# Side-chain substitutions in a helical minibinder

The target is pyrimidine/purine nucleoside phosphorylase from Paracidovorax citrulli.

Target sequence: MTTEKIDGVSVTARANVYFDGKCVSHGITFPDGTKKSVGVILPATLTFNTGAPEIMECVGGACEYKLDGTDAWVKSGEGDKFSVPGNSKFEIRVTEAYHYICHFG

Starting binder sequence: MSRRLRRRLIRLVKRLEDGVQGAFNATNRFYYRRIALAERIIRRSSGSRRRRAQRRLDILERQKQQMHQYFNELYNKLAEILRALKA

Predicted structure:
């Protein structure tokens, strides 16, 4: 089951632009105050730091990721989720546009 | 470049990565605490106090996001250097 839309949220109009435009996201806020982000990663290999734990949900395309301290690239396709520990980092590589929802916590 | 120098540079970059992670965590904790306070005031107030707290929250979130972007760019540069040294 792949999320097609998110209803009833406030969208932060200013985008987050990373890595010369290879990753772009918008923060979204639910009525109860919960914050997430929605974004796209264009073809690249990138490293992201985490402060809080994150769950990356694929809603379009696919990626491969490698958590810090591991040796293998793992595929994440539409409907898949992967977790990243807080206070850590992960690598992500993308060959076609990867569309995601980032859940914090 | 000699094998000994390459190994020293790899160790240096890993120490830099650790330092950058520590700095990121400390700065992130700074913003978390101030954002939580602003959010608490917003929940418990109205009128001008609530509006001031909302403006402060908006500023803090923008600053935190800019800080995250800076640290992510720095990490990617260090990761590139490390991969090149290990190749």
């Amino acid at each position: 089951m792949t999320t097609e839309k998110i209803d009833g949220v406030s969208v932060t109009a200013r985008a987050n632009v990373y890595f010369d435009g290879k990753c772009v996201s918008h923060g979204i806020t639910f009525p109860d105050g919960t914050k997430k982000s929605v974004g796209v990663i264009l073809p690249a290999t990138l490293t992201f730091n985490t402060g809080a734990p994150e769950i990356m949900e694929c809603v379009g395309g696919a990626c491969e990721y490698k958590l810090d301290g591991t040796d293998a690239w793992v595929k994440s396709g539409e409907g898949d989720k992967f977790s990243v520990p807080g206070n850590s980092k992960f690598e992500i590589r993308v060959t076609e546009a990867y569309h995601y929802i980032c859940h914090f916590g | 470049m000699s094998r000994r120098l390459r190994r020293r540079l790899i160790r240096l970059v890993k120490r830099l990565e650790d330092g950058v992670q520590g700095a990121f965590n400390a700065t992130n904790r700074f913003y978390y605490r101030r954002i939580a306070l602003a959010e608490r005031i917003i929940r418990r107030s109205s009128g001008s106090r609530r509006r001031r707290a909302q403006r402060r929250l908006d500023i803090l979130e923008r600053q935190k996001q800019q800080m995250h972007q800076y640290f992510n760019e720095l990490y990617n540069k260090l990761a590139e250097i490390l991969r090149a040294l290990k190749a």

All structures and binding changes described here are computational predictions, not measurements.

## 1. Q65D/Q69I/Y75S

These substitutions all lie in the binder's second helix. The starting design has no reliable placement on the target, so the old residues have no assignable contacts. The mutant is a far better predicted binder and becomes the current lead. Asp65 rests against target Asn16, Ile69 covers target Asn16 and Tyr18, and Ser75 hydrogen bonds to target Asn49. A hydrophobic isoleucine plausibly suits the aromatic ring, but no substitution can be credited alone.

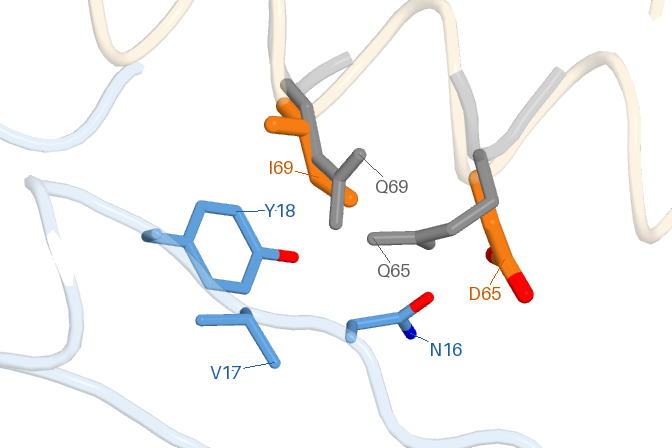
Q69I and Q65D beside target Asn16, Val17 and Tyr18, with old side chains gray, new ones orange and target residues blue. These views use one predicted model apiece and draw its polar contacts as dashes; the text follows the consensus of the predictions, so the two can differ.

## 2. F71Q/E73F/R83L

In helix 2, Phe71 grazes target Asn49, Glu73 lies against target Phe19 and hydrogen bonds to its backbone, and Arg83 forms a salt bridge with target Glu91. Predicted affinity hardly moves, and the current lead stays. Gln71 remains peripheral, Phe73 only brushes Phe19, and Leu83 has no lasting contact. Either the lost interactions matter little, or new ones, including a salt bridge from binder Glu17 to target Lys89, compensate.

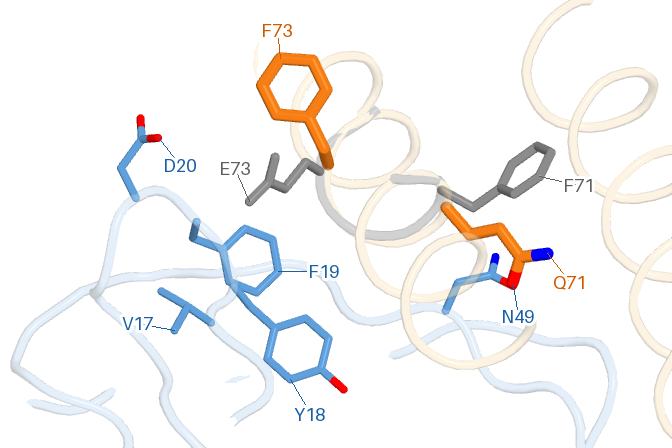
E73F and F71Q with target Val17 through Asp20 and Asn49.

## 3. Q21S/F24T/R83L

R83L now accompanies two substitutions in helix 1, where Gln21 hydrogen bonds to target Asn49 and the Ser88 backbone, and Phe24 lies across target Asn49, Thr50 and Gly51. The predicted loss is large, and nothing is kept. Ser21 and Thr24 reach only Asn49. Since R83L is tolerated in mutant 2, the shortened helix 1 side chains are the likelier cause, though their effects cannot be separated.

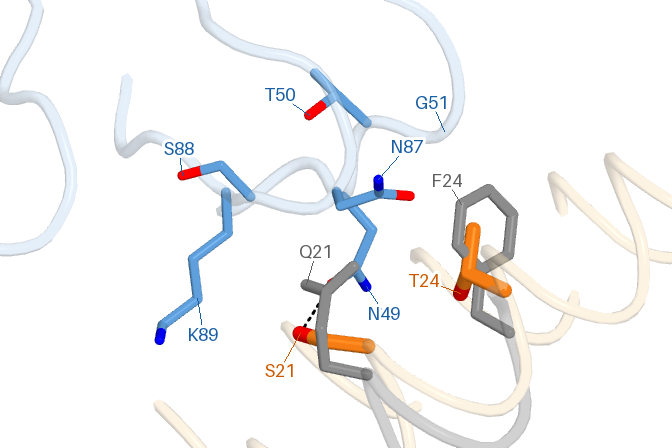
F24T and Q21S with target Asn49 through Gly51 and Asn87 through Lys89.

## 4. E61Y

Glu61, in helix 2, forms a salt bridge with target Lys35. With tyrosine there, predicted affinity falls, so the glutamate stays. The ring meets the lysine without pairing with its charge, and contacts shift elsewhere, with binder Asn72 leaving target Phe19. A bulky, neutral residue may disturb the seating of the helices as well as removing the salt bridge.

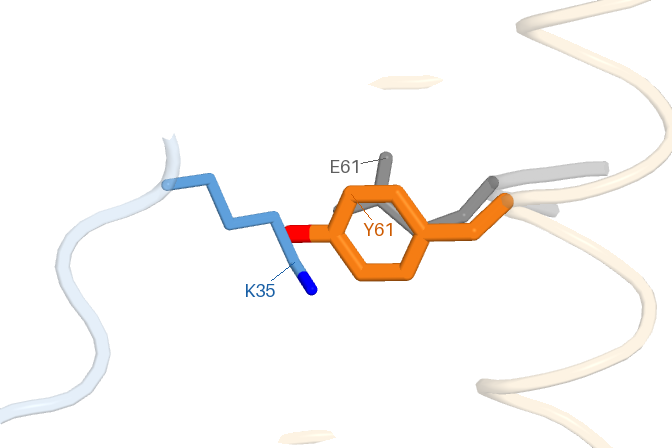
E61Y beside target Lys35.

## 5. N25K/H68F/N72Q

Asn25 in helix 1 touches target Asn87. In helix 2, His68 skims target Tyr18, while Asn72 sits against target Tyr18, Phe19 and Phe48 and hydrogen bonds to the Asn49 backbone. This mutant is a poorer predicted binder and is set aside. Lys25 retains the Asn87 contact, Phe68 settles against Tyr18, and Gln72 engages Asn49 more fully, but helix 1 loses packing against target Ser88 and Gly51. Extra bulk on helix 2 may come at its neighbor's expense.

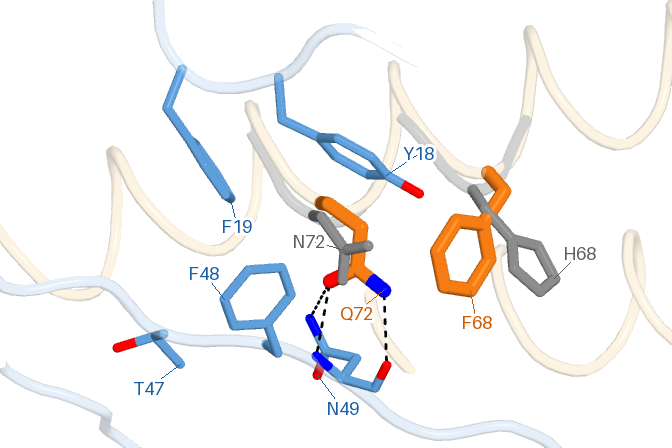
N72Q and H68F with target Tyr18, Phe19 and Thr47 through Asn49.

## 6. D65S

Binder Asp65 rests against Asn16 in a target strand. Serine leaves predicted binding essentially unchanged, and the current lead keeps aspartate. Ser65 hydrogen bonds to the same asparagine, suggesting that a small polar residue suffices without a negative charge.

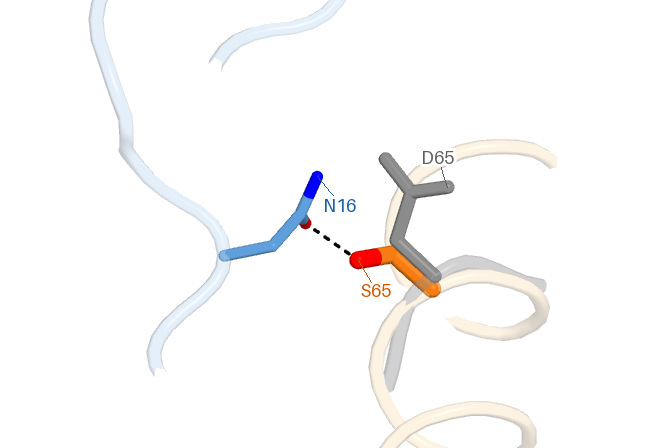
D65S beside target Asn16.

## 7. E17M/I69Q/E73N

Glu17 in helix 1 just reaches target Lys89, Ile69 covers target Asn16 and Tyr18, and Glu73 engages target Phe19. The result is a predicted loss, leaving the current lead in place. Met17 lies against Lys89, Gln69 adds a hydrogen bond to the target Val17 backbone, and Asn73 keeps the Phe19 backbone bond but loses the packing. Burying a polar amide in place of isoleucine may cost more than the new bond repays, and the shorter residue at 73 may also contribute.

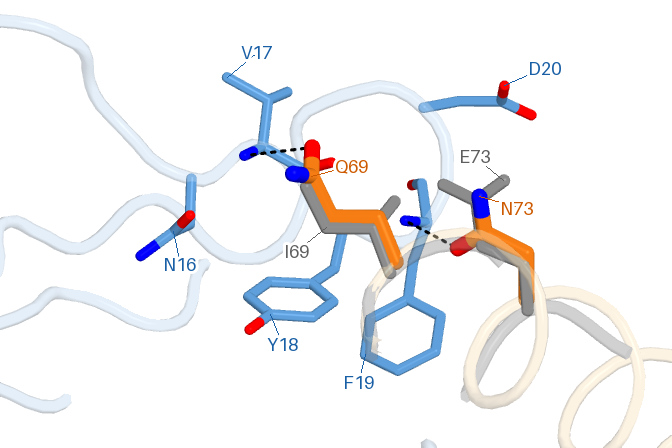
I69Q and E73N with target Asn16 through Asp20.

## 8. N28D/Y70F/E73N

Asn28 in helix 1 lightly contacts the target loop at Gly51 and Ala52, Tyr70 in helix 2 has no persistent target partner, and Glu73 engages target Phe19. Predicted affinity rises, and all three substitutions enter the current lead. Asp28 remains marginal, Phe70 still lacks a partner, and Asn73 preserves both packing and the backbone bond at Phe19. Binder Asn72 gains packing against target Asn49, but the contacts do not really explain the improvement.

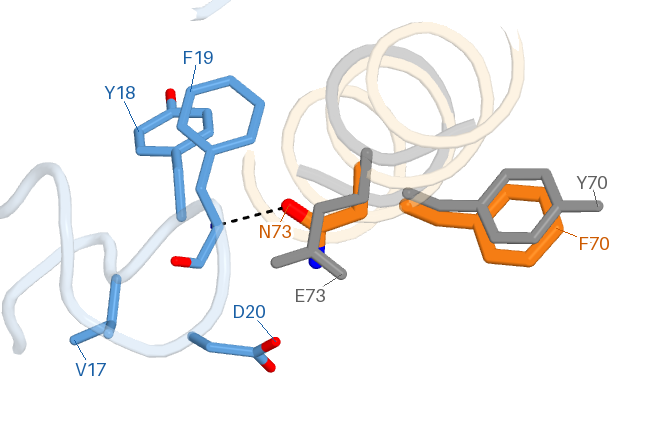
E73N and Y70F with target Val17 through Asp20.

## 9. N72S

Binder Asn72 now touches target Tyr18, Phe19 and Asn49, hydrogen bonding to the Asn49 backbone. Serine brings a predicted gain and is carried forward. It keeps the aromatic contacts and that bond, while its own backbone also bonds to Asn49. The smaller side chain probably lets the helix sit closer to the target strand.

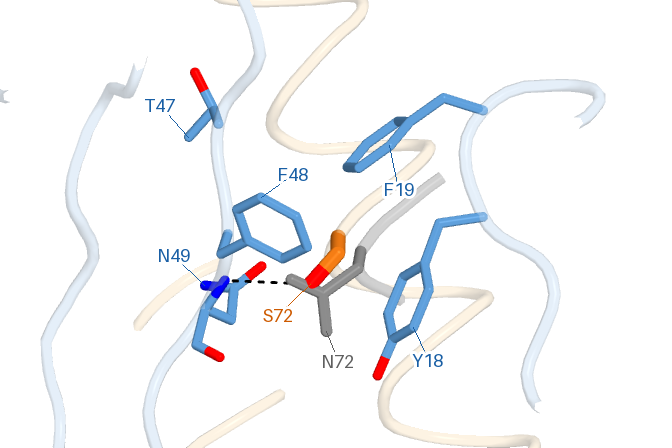
N72S with target Tyr18, Phe19 and Thr47 through Asn49.

## 10. S72W

Tryptophan replaces binder Ser72, which nestles against target Tyr18 and Phe19 and bonds to Asn49. Predicted affinity falls, and serine stays. Trp72 spreads onto target Phe48 and Asn49, but the bond from its own backbone disappears, and binder Phe24 leaves target Gly51. The indole may prop the two surfaces apart despite touching more of the target.

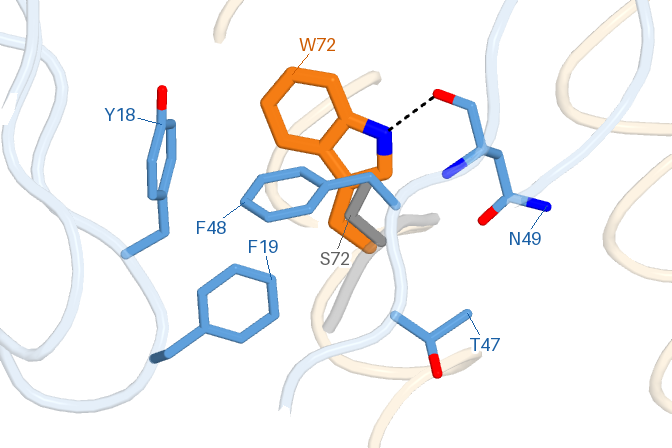
S72W with target Tyr18, Phe19 and Thr47 through Asn49.

## 11. S72F

The same serine, beside target Tyr18, Phe19 and Asn49, becomes phenylalanine. The mutant is a poorer predicted binder than the current lead and is dropped. Phe72 touches the same residues as tryptophan but makes no hydrogen bond to Asn49, and binder Phe24 again leaves target Gly51. Although the surroundings are aromatic, close approach and hydrogen bonding seem more valuable here than another ring.

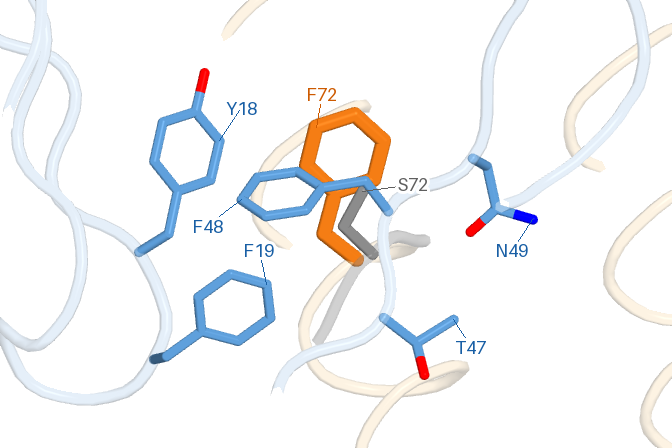
S72F with target Tyr18, Phe19 and Thr47 through Asn49.

## 12. E17M/S72N/S75Y

Binder Glu17 grazes target Lys89, while binder Ser72 and Ser75 both hydrogen bond to target Asn49. There is a slight predicted loss, so the current lead stands. Met17 has no stable contact, Asn72 still bonds to Asn49 but no longer through its own backbone, and Tyr75 trades its bond for packing against target Thr47 and Lys89. Reversing N72S could account for the loss, so tyrosine at 75 is not clearly harmful.

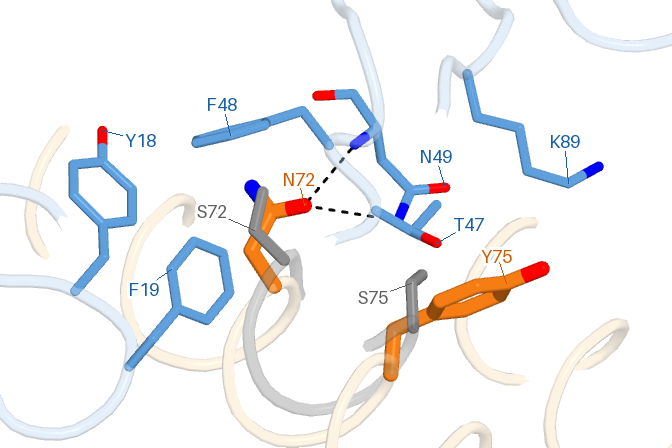
S72N and S75Y with target Tyr18, Phe19, Thr47 through Asn49 and Lys89.

## 13. N73E

Binder Asn73 lies against target Phe19 and bonds to its backbone. Restoring glutamate gives a better predicted binder, which becomes the current lead. Glu73 makes the same contacts, while hydrogen bonds appear from binder Asp65 to target Asn16 and from binder Asn76 to target Thr47. The longer side chain may let helix 2 settle more favorably. This also suggests that mutant 8 owes its gain to N28D, Y70F or both.

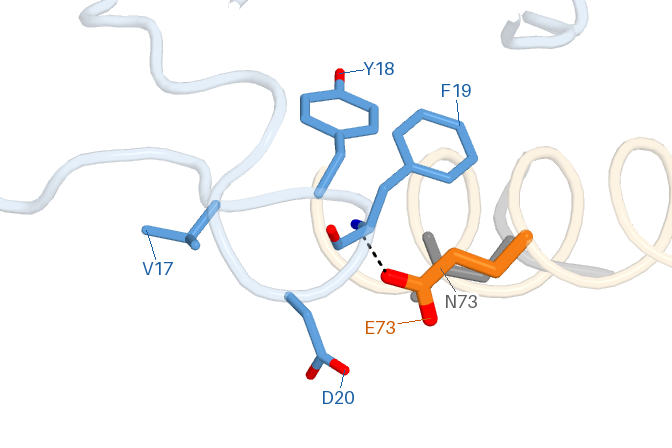
N73E with target Val17 through Asp20.

## 14. N25I/E61Q/F71Y

Asn25 touches target Asn87, Glu61 pairs with target Lys35, and Phe71 skims target Asn49. Predicted affinity is about level, and the substitutions are not kept. Ile25 and Tyr71 behave like their predecessors, while Gln61 scarcely reaches Lys35. The salt bridge may be dispensable, pointing to bulk as the trouble with E61Y, or new bonds from binder Gln21 to target Asn49 and the Asn87 backbone may offset its loss.

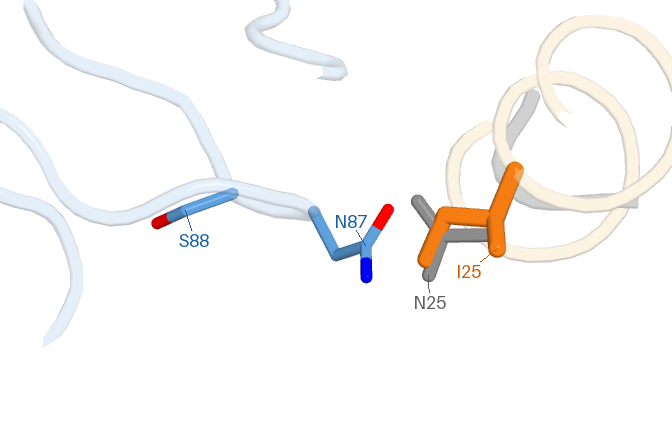
N25I beside target Asn87 and Ser88.

## What the predictions favor

Mutant 13 ranks highest. It carries N28D/Q65D/Q69I/Y70F/N72S/Y75S and is a far better predicted binder than the start, with a confidently modelled interface.

Final binder sequence: MSRRLRRRLIRLVKRLEDGVQGAFNATDRFYYRRIALAERIIRRSSGSRRRRAQRRLDILERQKDQMHIFFSELSNKLAEILRALKA

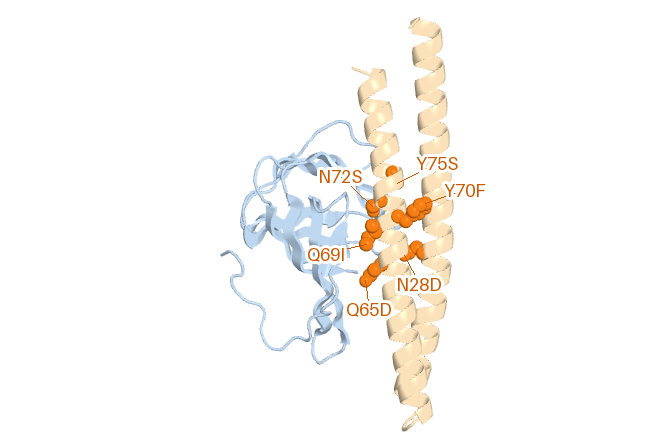
The final complex, with the target pale blue, the binder pale orange and side chains that differ from the start as orange spheres.

The predictions favor a second helix lying close along the target's strands. It presents a small polar residue at 65 to target Asn16, probably a hydrophobic one at 69 to Tyr18, and glutamate rather than asparagine at 73 to Phe19. The clearest preference is serine at 72, which joins binder Ser75 in bonding to target Asn49. Binder Asn76, never varied, contacts target Phe19, Leu46 and Thr47.

On helix 1, the predictions favor keeping both the polar reach of Gln21 toward target Ser88 and the ring of Phe24 across target Asn49 to Gly51. The salt bridges from binder Glu61 and Arg83 look more negotiable, as does position 71. The changes to avoid are shortening 21 and 24 together, placing tyrosine at 61, and adding bulk at 72, where broader contact comes with lower predicted affinity.